# A helical minibinder against an XdhC family protein

The starting design is a 94-residue minibinder that lays its third and fourth helices against an XdhC family protein from a Chloroflexota bacterium. All structures and binding effects here are computational predictions, with no experimental measurements behind them.

Target sequence: MKQIFQAITDALDKGETIAVLTVVQASGSTPRHLSSNMLVRADGTFVGSIGGGTMEWQAIQDARDAITTRQARLFEYNLVGKTPGTLGMCGGTEQVFIDVLAPDRG

Starting binder: QNLKKKRKLILEAQEILDNDIDESSFERFAKKILNDDDDDDDDELSSSLKSFTRKRLATAKQFSKQSSSSSTKKPIYKHFMQLMLVHLQKQQQQ

Co-folded model of the target and the binder:
């Protein structure tokens, strides 16, 4: 079992509501971003990665918001490389599915 | 009997993940869990699994109507099947 999925079950066992992020589309990127997972908690701590950088920080905040609303969301983020503006049209996009998992609420 | 049902479901979920998951295979698997009449004394495990399954199925249907690309749909269903498998494996640890 992947380490992130063990962290997911541990959080649910503690009665915690969490967000699980999955990259569901990645254009201009390597296939390694596709299907990447990240666990985000309400306090903004996380396990795993969906690509890093400013986009990841924004996705973490969007995940915290999703935990509050208890609603799954699908976001699209623009990937900006380390040299923004030179090849920005080739940097691509990622679509990240943010799922919200709550403990057993009966 | 409850352990045999969970083991069968785990094996089925793993097979679905190995064979190109799609909307119909996920929905069929989820409906199997929701329609299962389990008369074991371990009702909380069955109720928890059905509640988890119902929520994942509702979320999947929401995004199925909005998705215009098959390349986006498959990773979403894979996401749901992986979560289902993890949930089943967690309950088997007892």
């Amino acid at each position: 079992m992947k380490q992130i999925f063990q962290a997911i079950t541990d959080a649910l066992d503690k009665g915690e509501t969490i967000a699980v992020l999955t990259v569901v589309q990645a254009s201009g990127s390597t296939p390694r971003h596709l299907s990447s997972n990240m666990l985000v908690r309400a306090d903004g701590t996380f396990v795993g990665s969906i690509g890093g950088g400013t986009m990841e920080w924004q996705a973490i905040q969007d995940a915290r918001d999703a935990i509050t609303t208890r609603q799954a969301r699908l976001f699209e983020y623009n990937l900006v490389g380390k040299t923004p503006g030179t090849l920005g049209m080739c940097g691509g996009t990622e679509q990240v599915f943010i799922d919200v998992l709550a403990p057993d609420r009966g | 009997q409850n352990l045999k049902k969970k083991r069968k479901l785990i094996l089925e979920a793993q097979e679905i993940l190995d064979n190109d998951i799609d909307e119909s295979s996920f929905e069929r698997f989820a409906k199997k869990i929701l329609n299962d009449d389990d008369d074991d004394d371990d009702d909380e495990l069955s109720s928890s699994l059905k509640s988890f399954t119902r929520k994942r199925l509702a979320t999947a249907k929401q995004f199925s109507k909005q998705s215009s690309s098959s390349s986006t749909k498959k990773p979403i269903y894979k996401h749901f099947m992986q979560l289902m498998l993890v949930h089943l494996q967690k309950q088997q640890q007892q």

From binder helix 3, Arg56 pairs with target Asp99, and Phe63 lies across target Ala72, Arg73, Leu74 and Phe97. Helix 4 begins near target Val24, crosses the strands with His79, and ends against a target helix bearing Phe5, Thr9 and Asp13. Each variant is made from, and compared with, the best design so far, the incumbent.

## Helix 3 and the ends of helix 4

The first variant changes Arg56 to Phe and Phe63 to Thr in helix 3, and Ser71 to Leu in helix 4. Predicted binding is greatly reduced. The complex cannot be modelled reliably, so the new contacts are unknown. Ser71 only grazes target Val24 and Gln25, making the loss of the Arg56 charge or the Phe63 ring a likelier cause.

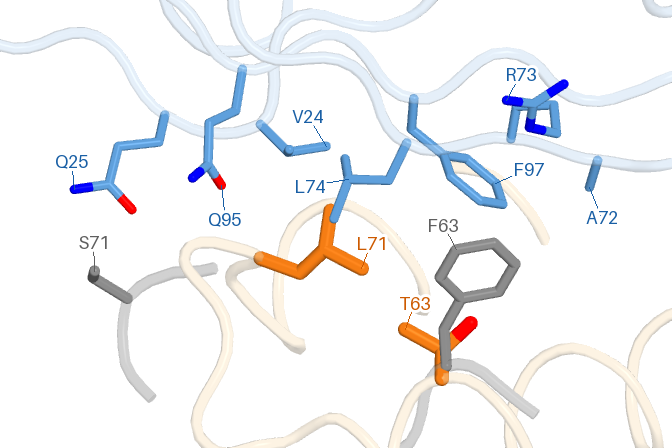
Phe63 to Thr and Ser71 to Leu, overlaid on the earlier pose near target Val24, Leu74 and Phe97, with old side chains gray, new ones orange and target residues blue. Only one of the repeated predictions is pictured each time, with dashes for its possible hydrogen bonds; the text goes by what most predictions agree on, which may be fewer bonds.

With Lys90 to Thr, late in helix 4, predicted binding is essentially unchanged. Lysine rests on target Thr9 and forms a salt bridge with Asp13; threonine keeps the Thr9 contact and hydrogen-bonds to it. Either the salt bridge is worth little or the new bond compensates.

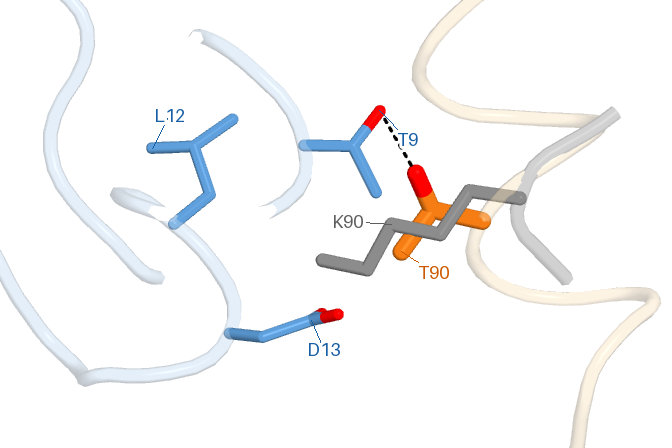
Lys90 to Thr beside target Thr9, Leu12 and Asp13.

Three helix 3 edits, Glu44 to Asp, Arg56 to Gln and Phe63 to Ala, together come out far behind in the prediction. Again no dependable placement emerges. Glu44 has no steady partner to lose, whereas glutamine cannot reproduce the salt bridge to target Asp99 and alanine cannot cover the same surface as a ring. Their separate costs are unresolved.

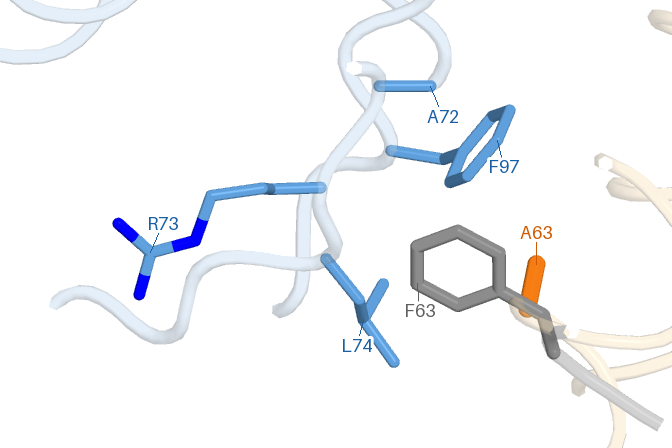
Phe63 to Ala near target Ala72, Arg73, Leu74 and Phe97.

Along helix 4, Thr72 to Ser, Phe80 to Leu and Lys90 to Arg are jointly predicted to strengthen binding. The binder shifts. Where Thr72 touches target Val24 and hydrogen-bonds to Gln25, Ser72 makes a backbone-to-backbone hydrogen bond with Val24 and reaches Leu34. Leu80 gives up the phenylalanine's contact with target Phe97 and only brushes Asp99, while Arg90 keeps Thr9 and Asp13 and adds Leu12. Binder Thr59 also meets target Phe97 and Asp99, although Phe63 and His79 lose some contacts. No single edit can take the credit, and all three enter the new incumbent.

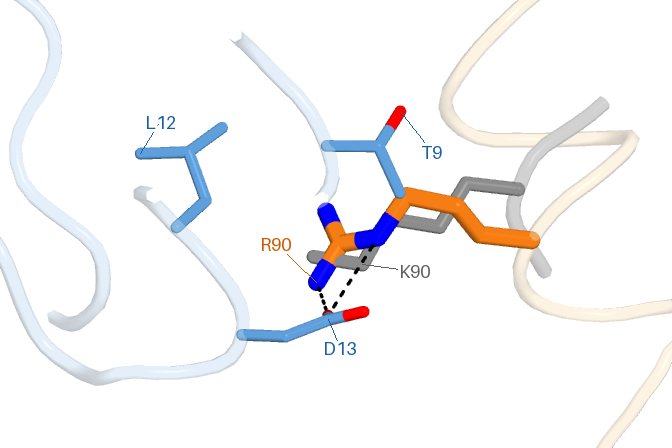
Lys90 to Arg beside target Thr9, Leu12 and Asp13.

## Helix 4 across the target's strands

Computed binding goes down with Ser72 to Ala, early in helix 4. The backbone hydrogen bond to target Val24 and the Leu34 contact disappear, leaving a methyl group that skims Val24 and Gln25. Binder Thr59 also lets go of target Asp99. Alanine could make the same backbone bond in principle, so the effect probably involves how this end of the helix settles.

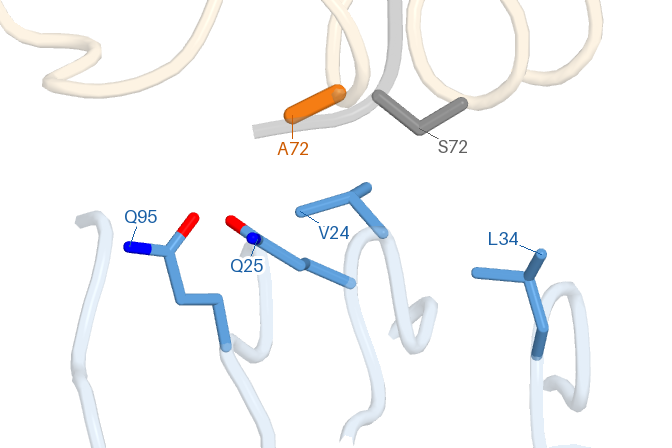
Ser72 to Ala near target Val24, Gln25 and Leu34.

Leu83 to Phe, midway along helix 4, leaves predicted binding about level. Leucine touches target Ile8 and Leu101; the ring keeps Ile8 and exchanges Leu101 for Phe5 and Val20. The binder moves, gaining some helix 3 contacts and losing others. This hydrophobic patch seems to accept the extra bulk without rewarding it.

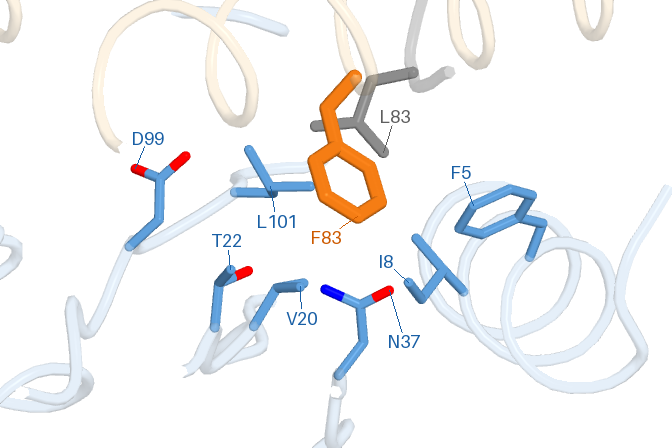
Leu83 to Phe among target Phe5, Ile8, Val20 and Leu101.

Ser72 to Val comes out ahead in the prediction. Serine's backbone bond and Leu34 contact give way to side-chain packing against target Val24 and Gln25. Valine's branched, nonpolar side chain plausibly supplies the grip that alanine lacks. The pose shifts too: binder Arg56 regains a hydrogen bond to the target Val100 backbone and Phe63 returns to target Ala72, while Thr59 leaves Asp99. Val72 is carried forward.

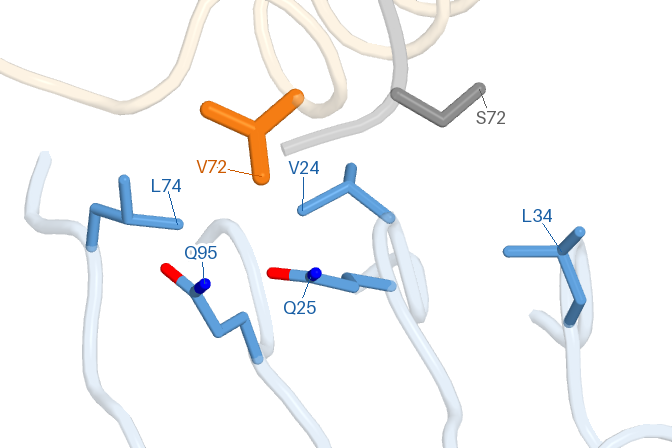
Ser72 to Val near target Val24, Gln25 and Leu34.

Next, Leu83 to Met is predicted to boost binding. In the current pose leucine touches target Met1, Asp99 and Leu101, whereas methionine lies against Ile8, Val20 and Leu101, all hydrophobic. Its flexible chain may fit between the target's helix and strands better than branched leucine or rigid phenylalanine. Binder Leu80 also reaches target Phe97, and Gln82 moves from Met1 to Phe5. Met83 joins the incumbent.

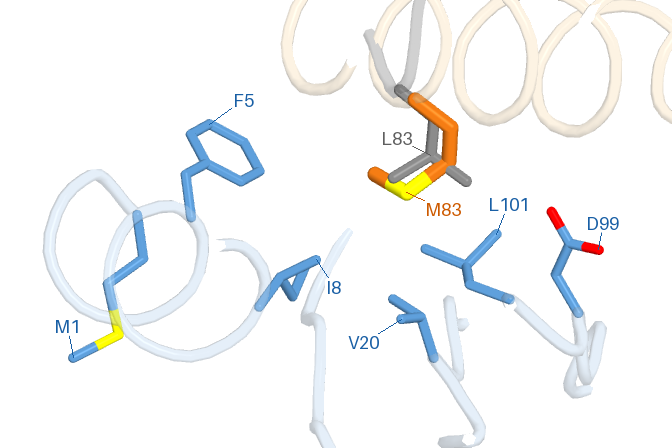
Leu83 to Met among target Ile8, Val20 and Leu101.

## The Asp99 region and the flanks

Combining Asp20 to Gly in a loop, Arg56 to Lys in helix 3 and Ile76 to Leu in helix 4 makes no appreciable difference to predicted binding. Binder position 20 has no stable contact either way, and leucine touches target Phe97 as isoleucine does. Lysine preserves the Asp99 salt bridge but drops the bond to the Val100 backbone, and a few hydrophobic contacts lapse elsewhere. The positive charge may be the more important part of arginine's contribution.

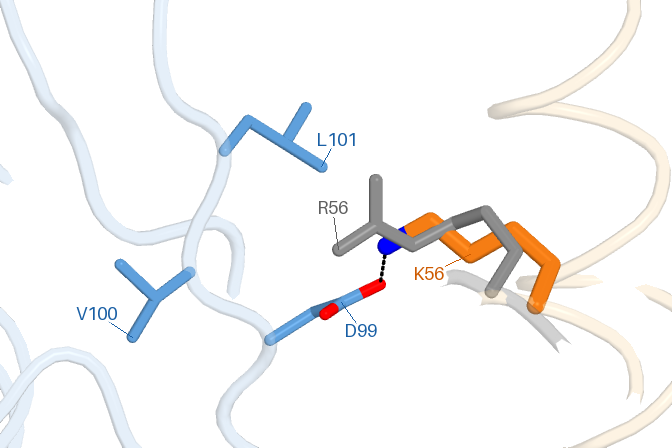
Arg56 to Lys beside target Asp99, Val100 and Leu101.

Computed binding goes down sharply for Glu44 to Asp in helix 3, with Leu80 to Tyr and Arg90 to Met in helix 4. Position 44 still has no steady partner, and tyrosine, like leucine, meets target Phe97. Methionine retains only Thr9, losing arginine's contacts with target Leu12 and Asp13. Binder Thr59 and Phe63 lose contacts as well. Since Thr90 gives up the salt bridge at no evident cost, that loss may not be the whole explanation; the bulkier Tyr80 could contribute.

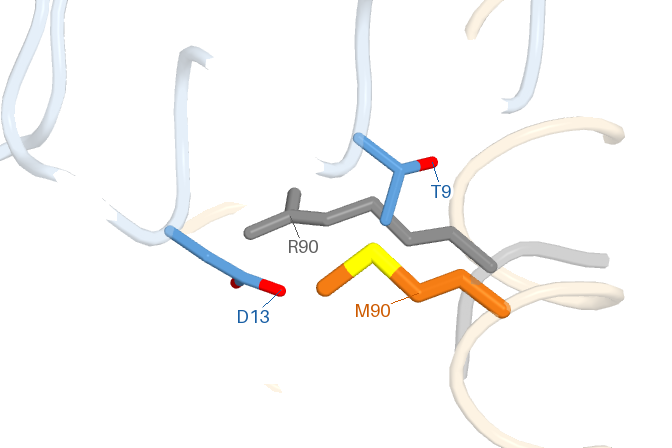
Arg90 to Met near target Thr9 and Asp13, with the old binder superimposed on the new pose.

Glu44 to Arg, alone, leaves predicted binding much as it is. Neither side chain engages the target steadily, which probably explains why this part of helix 3 tolerates a charge reversal.

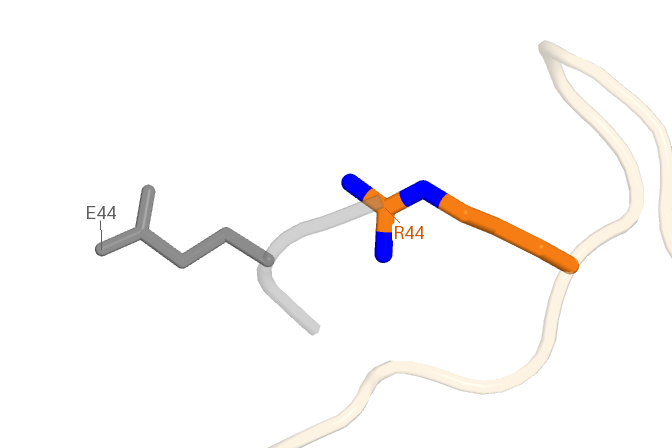
Glu44 to Arg, with the old binder superimposed on the new pose and no target residue close enough to draw.

For Val86 to Leu in helix 4, predicted binding is unchanged or nearly so. The longer side chain trades target Phe5 for Ile8, while binder Met83 loses Ile8 and Arg90 loses its bond to the target Leu12 backbone. Hydrophobic contact appears to be redistributed without being increased.

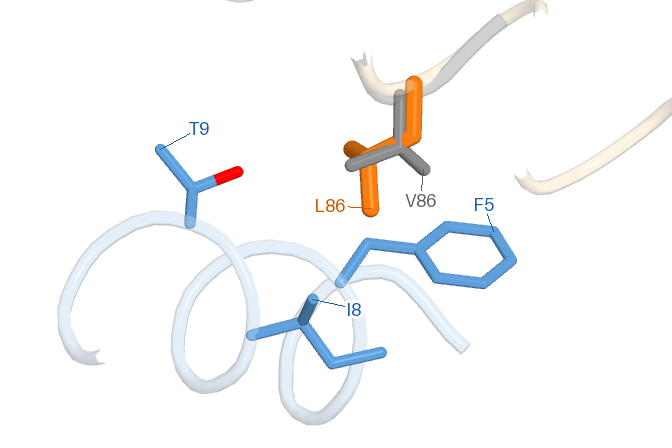
Val86 to Leu beside target Phe5, Ile8 and Thr9.

Ser48 to Glu, in helix 3, comes out roughly even in the prediction. Serine is at the fringe of target Asp104, and glutamate only brushes Pro103 and Asp104. The approach to this loop is probably too glancing for the added negative charge to matter.

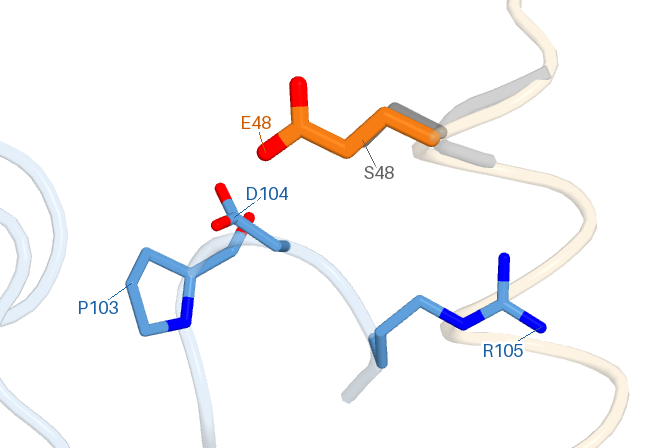
Ser48 to Glu near target Pro103, Asp104 and Arg105.

## The strand face and its edges

His79 to Lys, in the middle of helix 4, is predicted to weaken binding. Histidine lies against target Val20, Thr22, Phe97 and Asp99, hydrogen-bonding to Thr22 and Asp99. Lysine keeps contact with Thr22 and Phe97 but bonds to Asn37, making no salt bridge with Asp99. Binder Gln82 and Met83 each lose a contact too. A compact ring that both packs and hydrogen-bonds seems better suited to this mixed surface.

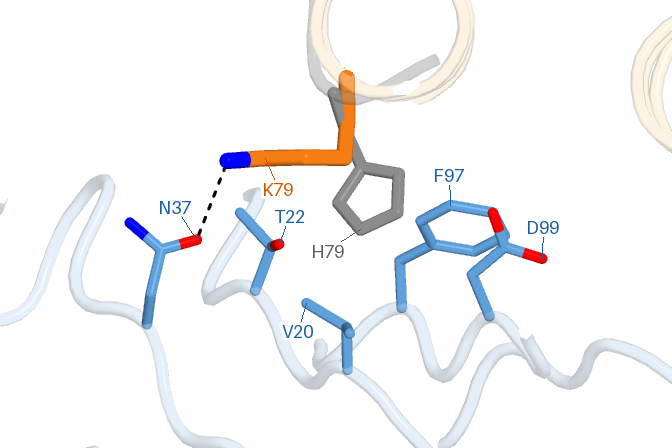
His79 to Lys among target Val20, Thr22, Asn37, Phe97 and Asp99.

With Val72 to Glu, predicted binding is reduced. Valine's packing against target Val24 and Gln25 becomes a loose approach to those residues and Gln95, and binder Leu80, Met83 and Arg90 lose contacts farther along helix 4. Like alanine, glutamate apparently fails to secure this end, and its charge finds no partner.

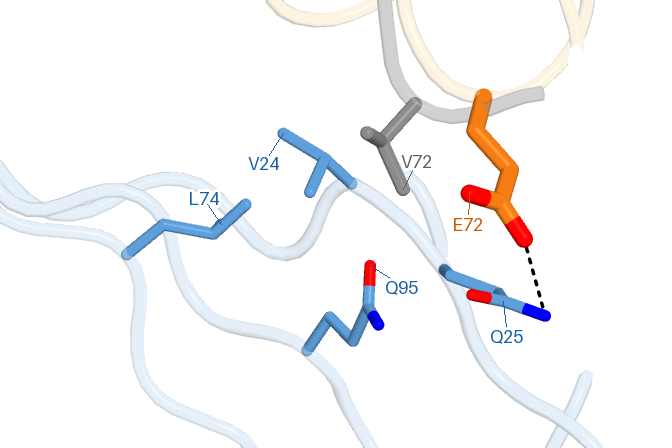
Val72 to Glu near target Val24, Gln25 and Gln95.

Arg56 to Tyr, in helix 3, is predicted to diminish binding severely. Tyrosine touches and hydrogen-bonds to target Asp99, but cannot form arginine's salt bridge and lacks its bond to the Val100 backbone. Neighbouring binder Lys55 takes over both, yet Phe52 loses target Leu101 and Phe63 loses target Ala72 and Arg73. Together with the tolerated lysine, this suggests that a positive charge at position 56 itself helps keep the helix seated.

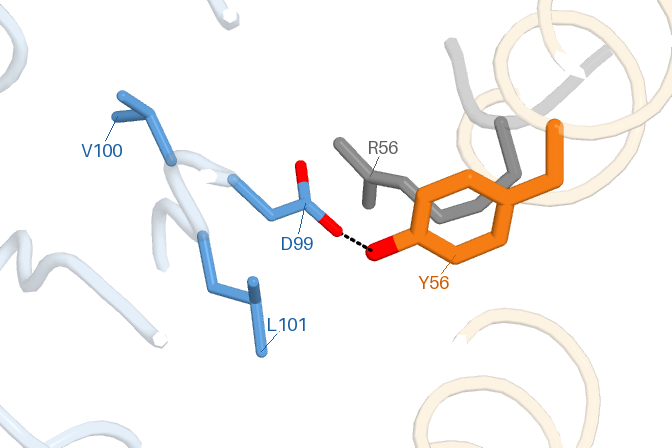
Arg56 to Tyr beside target Asp99, Val100 and Leu101.

## What this target wants

The best design is the incumbent established by Leu83 to Met. It differs from the start by Thr72 to Val, Phe80 to Leu, Leu83 to Met and Lys90 to Arg. Its interface is modelled with confidence, and it comes out far ahead of the start in predicted binding.

Final binder: QNLKKKRKLILEAQEILDNDIDESSFERFAKKILNDDDDDDDDELSSSLKSFTRKRLATAKQFSKQSSSSSVKKPIYKHLMQMMLVHLQRQQQQ

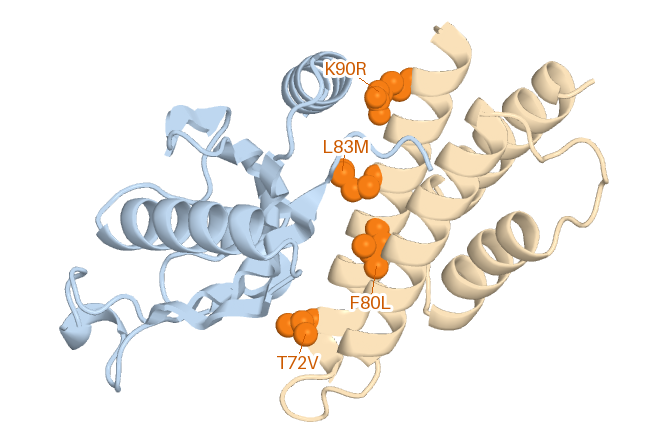
The final complex, with the target pale blue, the binder pale orange and side chains that differ from the start as orange spheres.

Around target Asp99, the predictions favor a long, positive side chain at binder position 56 and histidine at 79. Every variant with an uncharged residue at 56 falls far behind, and lysine is a poorer choice at 79.

On the hydrophobic surface, they favor valine at binder position 72 against target Val24, avoiding alanine and glutamate, and methionine at 83 among target Ile8, Val20 and Leu101. Binder Thr59, Phe63, Ile76 and Leu80 surround target Phe97. Keeping the ring at 63 and avoiding tyrosine at 80 is prudent, though neither position is tested alone.

Binder Arg90 engages target Thr9, Leu12 and Asp13, but its individual contribution is unresolved. Position 86 accepts valine or leucine, and the single edits at peripheral positions 44 and 48 leave predicted binding about the same.